# Side-chain swaps in a nanobody against an Eisenbergiella carrier domain-containing protein

Target, a carrier domain-containing protein from Eisenbergiella (possibly one domain of it): MMEKNIEKKVFNIFNKFVSGDRLDLLWNKERDSCLTSEIWGFSALDMLVLYFEIEKEFNIKAESYMVLEYGFSTVNKILRILQGGEVKG

Starting nanobody (both chains numbered sequentially): QVQLVESGGGVVQTGDSLMLSCTVSGHTGRVAAAGWFRQTPRKQREFVAAIDESGRSTIYGNSVKGRFTVSRDNAKNMVYLRMNSLKPEDTAVYFCAVLVEEEDDYGEIRYKDYWGQGTQVTVSS

All structures and outcomes below are model predictions, and none was checked by experiment.

## The CDR3 edge and the CDR2 face

The first mutant carried R110->Q in CDR3, where the arginine hydrogen-bonded to the backbone of target N15 and lay against S19. With this swap, predicted affinity stayed put. Glutamine only grazed the target from N15 to S19, so the arginine's contacts were probably dispensable. The starting design remained the parent sequence.

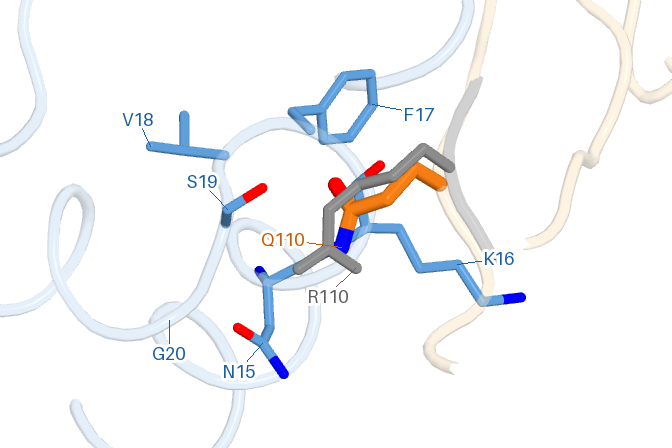
R110->Q beside target N15 to G20, with the old side chain gray, the new one orange and target residues blue. Throughout, dashed lines are the polar contacts of just the one model drawn; only those that persist from model to model count as bonds in the text.

I59->T in CDR2 came paired with D113->L in CDR3. The isoleucine had rested on target F52, Y65 and L68, and the aspartate on L45. One would expect this mutant to bind about as tightly as the parent sequence, and it was not kept. The nanobody docked differently, with T59 brushing target L45 and L113 against Y51, so the tie said little about either position in the original pose.

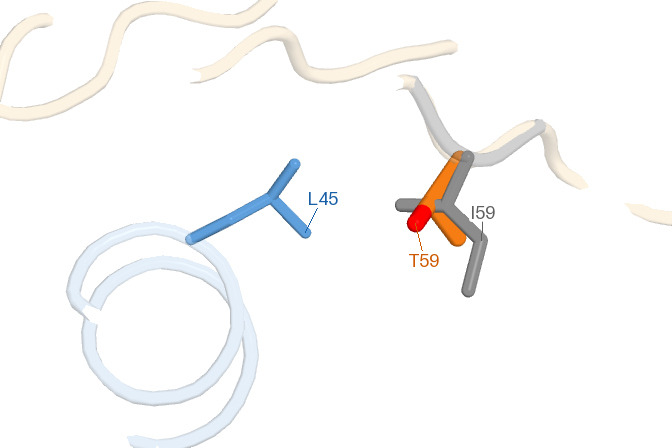
I59->T near target L45, with the old binder laid onto the new pose.

D52->N changed a CDR2 aspartate that sat against target F52. In the model this swap favored binding, and the mutant became the parent sequence. Asparagine touched the same ring, so the contacts alone did not explain the gain. A neutral amide may be cheaper to bury than a carboxylate beside an aromatic ring, especially with the acidic target residues E53 and E55 nearby.

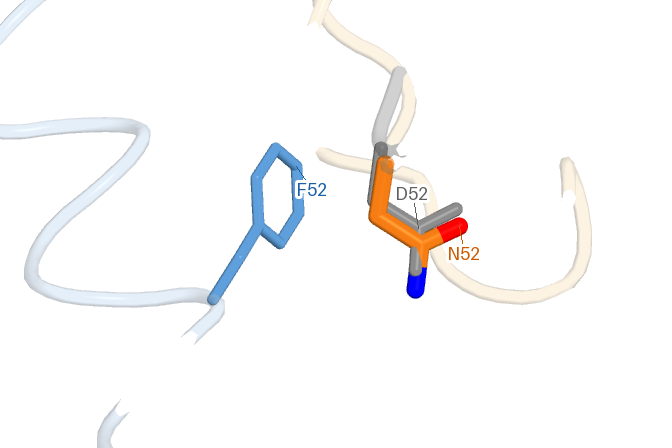
D52->N against target F52.

## Around target K16

E101->K reversed the charge of a CDR3 glutamate that formed a salt bridge with target K16. Computationally, the mutant bound less well than the parent sequence and was dropped. The lysine found no steady partner, and the binder also lost R110's hydrogen bond to target N15 and I59's contact with F52. Replacing an attraction to K16 with a possible repulsion was the likely cause.

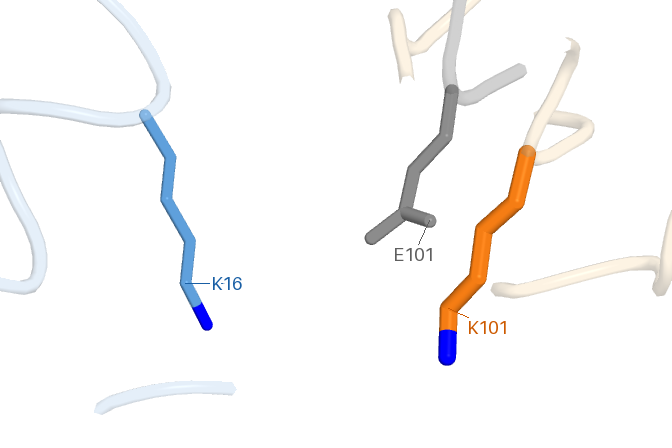
E101->K near target K16.

R30->Y replaced a CDR1 arginine whose positive charge lay close to that of target K16. The modelled binder bound as before, and the arginine stayed. Tyrosine made no lasting contact with the target, which suggested that the like-charge pairing had cost little, or that relieving it was offset by some other loss.

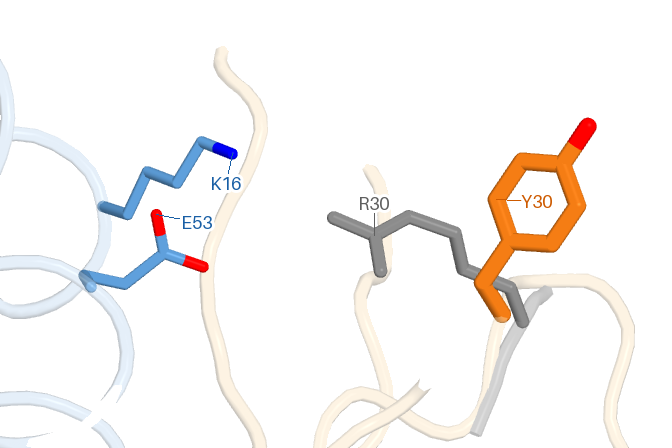
R30->Y near target K16 and E53.

## The helix from target L45 to E55 and its flanks

L99->N put a polar residue in place of a CDR3 leucine that packed against target L45 and V49. This variant behaved as a greatly improved binder in the prediction and became the parent sequence. Asparagine kept the V49 contact but left L45, while binder D113 gained a hydrogen bond to target S43 and moved near D46. Binder I59 slipped off target F52. A compact amide probably suited this partly polar spot and let CDR3 settle against the start of the helix.

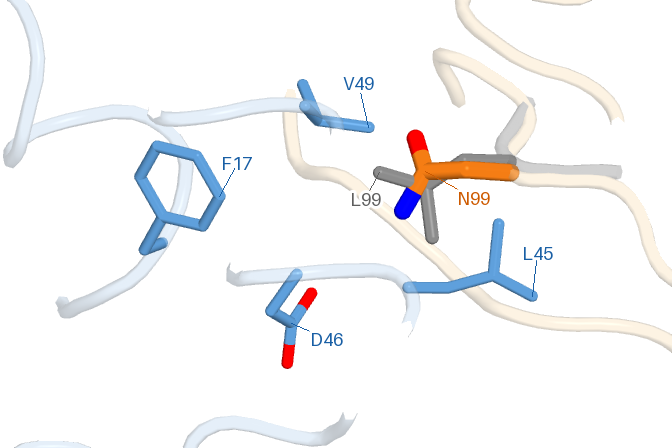
L99->N among target F17, L45, D46 and V49.

A50->F and N99->W added aromatic bulk together. The CDR2 alanine had touched target L48 and F52, and the asparagine V49. With both swaps, predicted affinity fell sharply, and the pair was discarded. F50 spread over target L45, L48, V49 and F52, and W99 over L45, D46 and V49, but binder S57 left F52 and D113 lost its bond to S43. The rings may have propped the surfaces apart, though neither could be blamed individually.

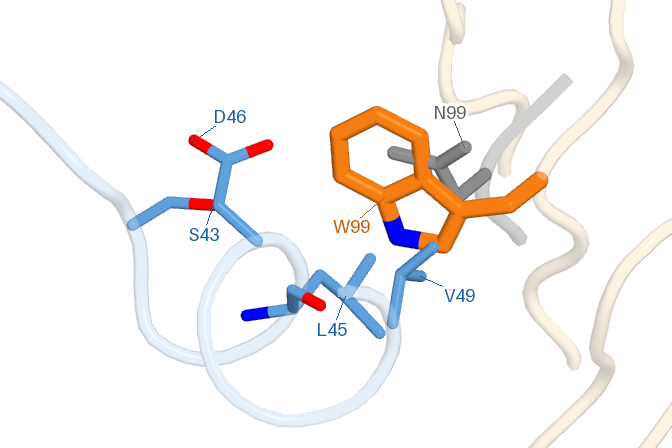
N99->W beside target S43, L45, D46 and V49.

E108->R reversed a charge at a CDR3 position with no steady target contact. One would expect the mutant to bind just as tightly as the parent sequence, which was retained. Arginine only skimmed target S19 and G20, so this position was probably too peripheral for its charge to matter.

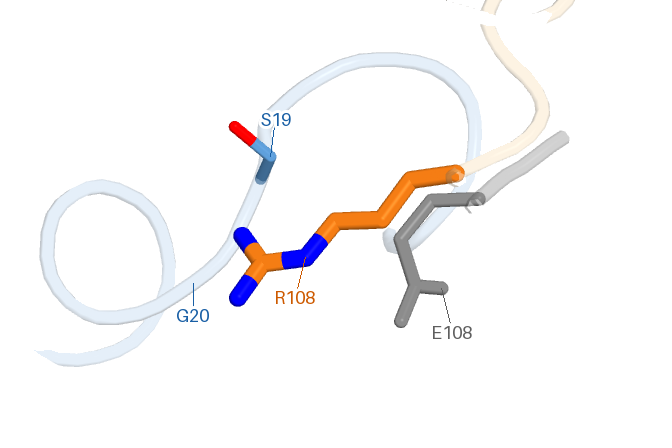
E108->R near target S19 and G20.

S57->H enlarged a CDR2 serine that touched target F52 and hydrogen-bonded to E55. The swap was predicted to disfavor binding and was left behind. Histidine lay against both residues but made no hydrogen bond. The short hydroxyl seemed to offer the glutamate a geometry that the ring could not match.

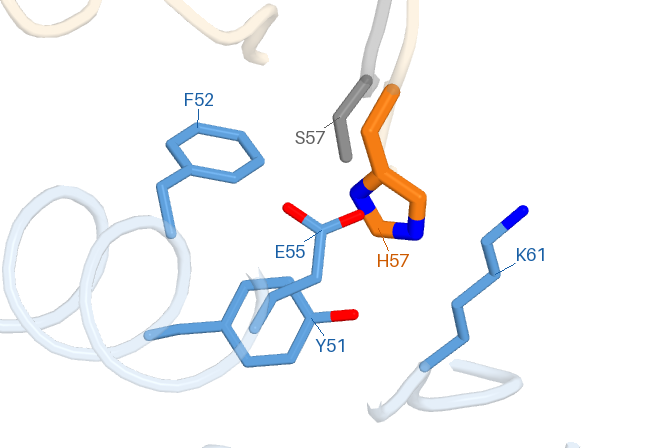
S57->H beside target Y51, F52, E55 and K61.

Y111->I altered a CDR3 tyrosine that packed on target K16, F17 and V49 and shared a backbone-to-backbone hydrogen bond with K16. Computationally, this mutant bound far worse than the parent sequence, so tyrosine stayed. Isoleucine preserved the backbone bond and the K16 and F17 contacts but fell short of V49, and binder E101 ended up near the like charge of target E53. The ring's reach across to V49 was probably what mattered.

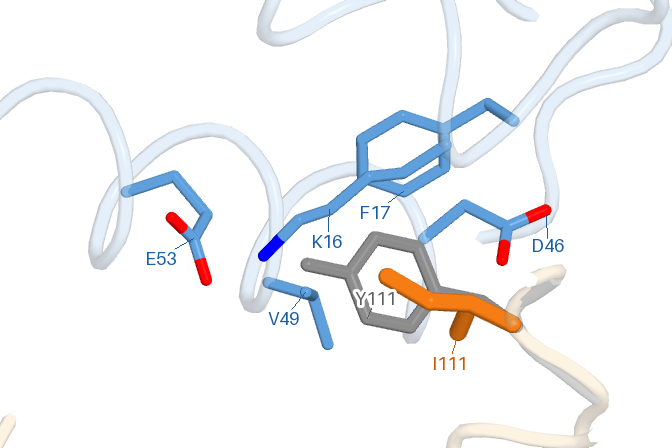
Y111->I among target K16, F17, D46, V49 and E53.

D113->R replaced the aspartate that hydrogen-bonded to target S43, touched L45 and sat close to the equally negative D46. The modelled binder bound much less readily, and the swap was rejected. Arginine did form a salt bridge with D46, but it merely leaned on S43, and binder W115 came off target L45. The new charge pair apparently could not repay the lost hydrogen bond and disturbed packing.

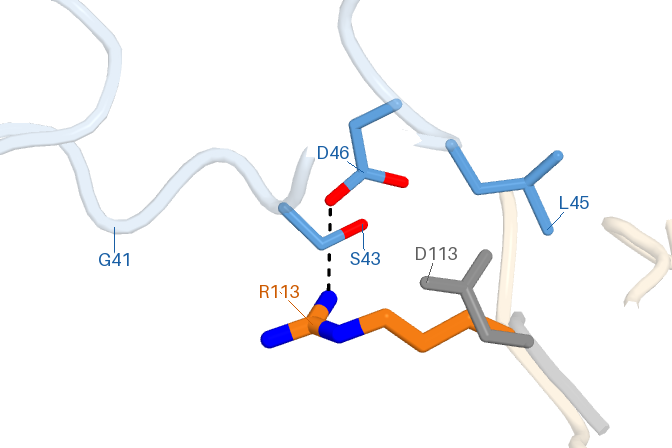
D113->R beside target G41, S43, L45 and D46.

N99->F tested an aromatic ring alone where asparagine touched target V49. The variant behaved as a badly compromised binder in the model and was not kept. Phenylalanine contacted target L45, D46 and V49, while binder F37, S57 and I59 lost their contacts with A44, F52 and L68, respectively. New contacts elsewhere, including a salt bridge from binder E53 to target K56, did not compensate. Hydrophobic bulk at 99 seemed to shift the whole interface.

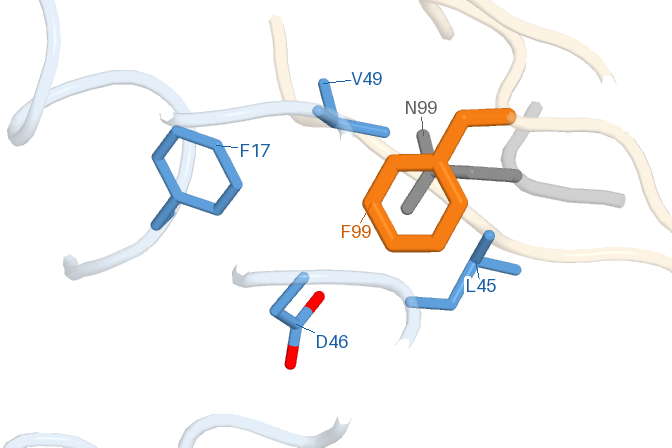
N99->F among target F17, L45, D46 and V49.

A50->V and I51->Y changed neighbors in CDR2, where the alanine met target L48 and F52 and the isoleucine barely reached F52. With these swaps, predicted affinity dropped steeply, and neither was carried forward. Valine kept the alanine's partners, and tyrosine had no steady one. Binder A33 and S57 both left target F52, and S57's bond to E55 broke. Either larger side chain could have displaced the loop.

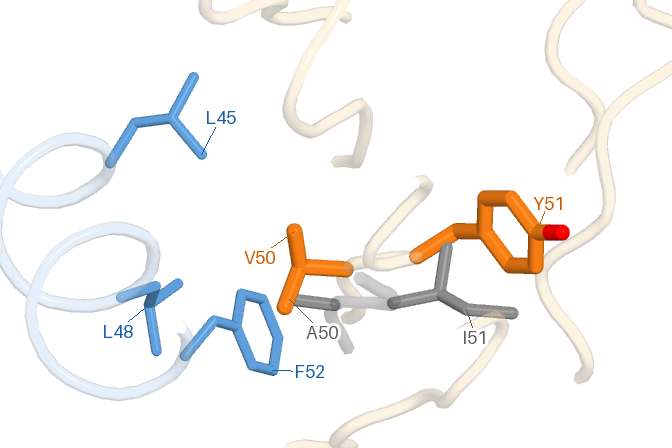
A50->V and I51->Y near target L45, L48 and F52.

N52->Y was combined with D113->N. The asparagine had rested on target F52, while the aspartate bonded to S43 and touched L45 close to D46. One would expect this mutant to bind much more weakly than the parent sequence, which stayed in place. The new contacts looked attractive: Y52 kept target F52 and hydrogen-bonded to E53, and N113 bonded to both S43 and D46. However, binder A97 and W115 lost target L45. That lost packing may have outweighed the added bonds, but the responsible swap was not isolated.

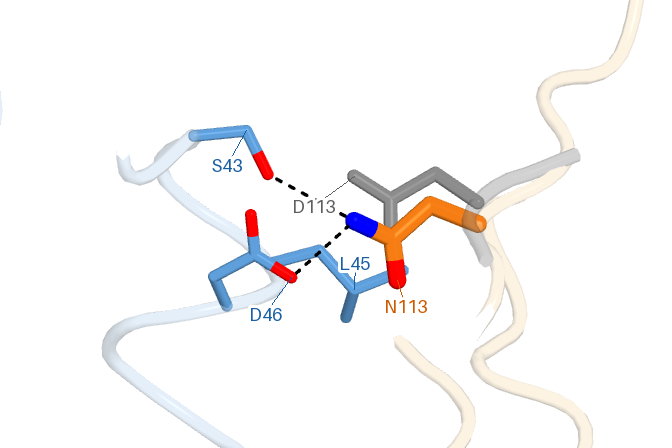
D113->N beside target S43, L45 and D46.

A97->P came with E101->K, replacing a CDR3 alanine on target L45 and the glutamate paired with K16. Together they were predicted to disfavor binding, and both were dropped. Proline still touched L45, but the lysine had no steady partner and binder W115 lost L45. Since E101->K had already hurt alone, the broken salt bridge could account for the result, leaving proline's effect unknown.

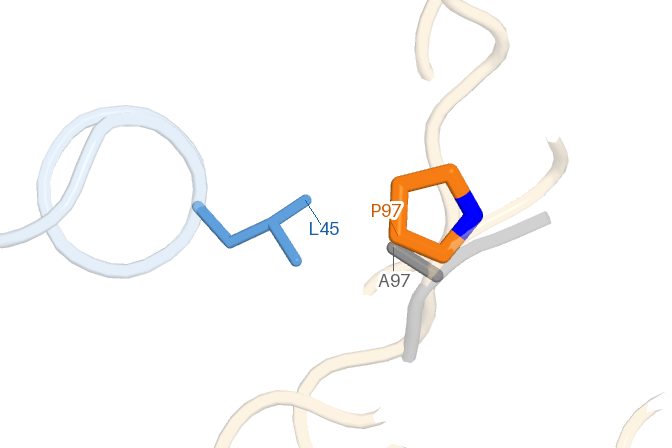
A97->P against target L45.

A33->V in CDR1 was paired with Y106->S in CDR3. The alanine had touched target F52, and the tyrosine had no steady target contact. Computationally, the mutant bound better than the parent sequence and took its place, with both swaps. Valine reached target L48 and V49 as well as F52, while serine stayed clear of the target. Filling that hydrophobic gap was the more plausible explanation, although a contribution from S106 could not be excluded.

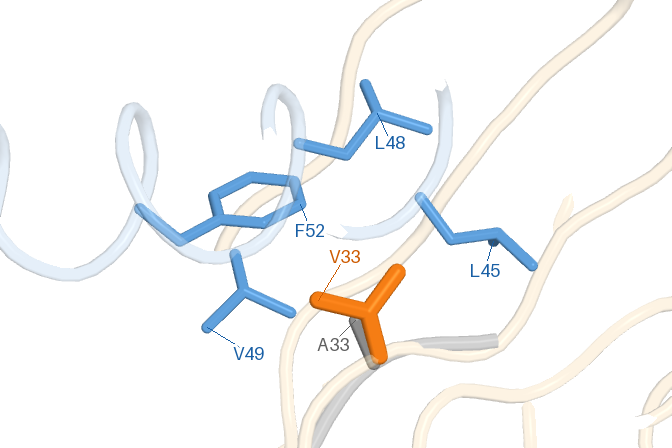
A33->V among target L45, L48, V49 and F52.

N99->L restored the original leucine where asparagine now hydrogen-bonded to target D46 and touched V49. The modelled binder bound far less readily, so asparagine stayed. Leucine packed on target L45, D46 and V49 but could not make the hydrogen bond. Binder V33 also lost target L48, and Y111 lost its backbone bond to K16. As with phenylalanine, a larger nonpolar group beside D46 appeared to unsettle contacts well beyond its own.

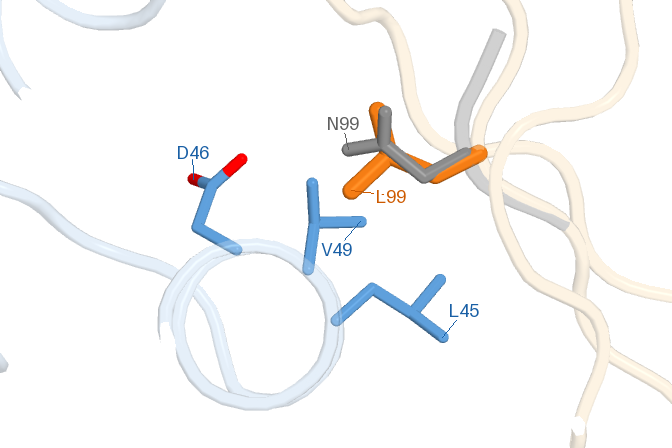
N99->L beside target L45, D46 and V49.

D113->V removed the carboxylate that bonded to target S43 and lay beside L45 and D46. This variant behaved as a much poorer binder in the prediction and was discarded. Valine kept only L45. Binder N99 lost its bond to target D46, V33 left L48 and W115 left L45, although Y111 gained a bond to E53. In this pose, the aspartate probably helped hold CDR3 in place despite the nearby like charge.

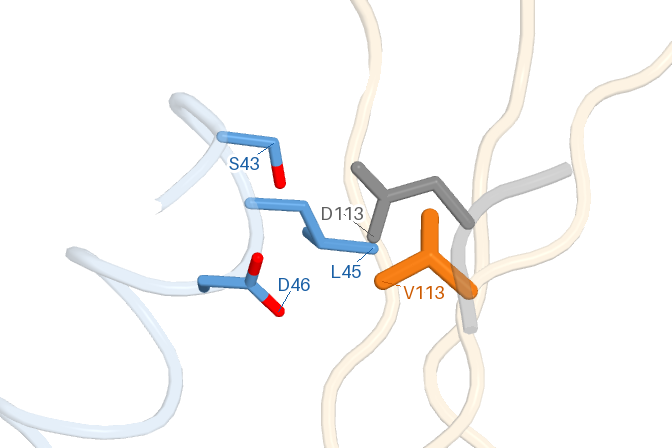
D113->V beside target S43, L45 and D46.

## The whole interface

The best design carried A33->V, D52->N, L99->N and Y106->S. It was predicted to bind far better than the starting nanobody, with a confidently modelled interface.

Its sequence: QVQLVESGGGVVQTGDSLMLSCTVSGHTGRVAVAGWFRQTPRKQREFVAAINESGRSTIYGNSVKGRFTVSRDNAKNMVYLRMNSLKPEDTAVYFCAVNVEEEDDSGEIRYKDYWGQGTQVTVSS

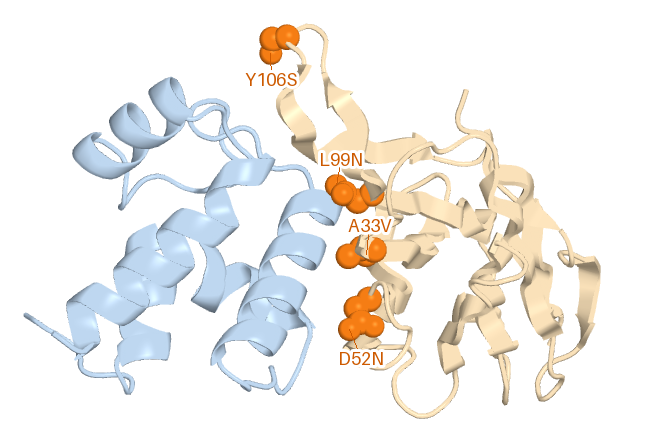
The final complex, with the target pale blue, the binder pale orange and side chains that differ from the start shown as orange spheres.

The predictions favored a close fit over the target's hydrophobic L45, L48, V49 and F52. On the binder, that meant modest side chains, with valine at 33, alanine at 50 and neutral asparagine at 52. Binder F37, A97 and W115 covered target L45, while F47 and I59 met Y65, though these residues were not tested individually. The large ring of binder Y111 was favored for spanning target K16, F17 and V49.

Around that core, the predictions favored specific polar partners on the binder: asparagine at 99 beside target D46, aspartate at 113 for S43, serine at 57 for E55 and glutamate at 101 for K16. Binder positions 30, 108 and 110 tolerated the swaps tried.

The models argued against large hydrophobic residues at binder position 99, a positive charge at 101 or 113, and histidine at 57. Extra bulk at 50 and 51 was also suspect, though only tried in combinations. Added contacts, even a salt bridge, often came with weaker predicted binding when the existing hydrogen bonds or packing were lost.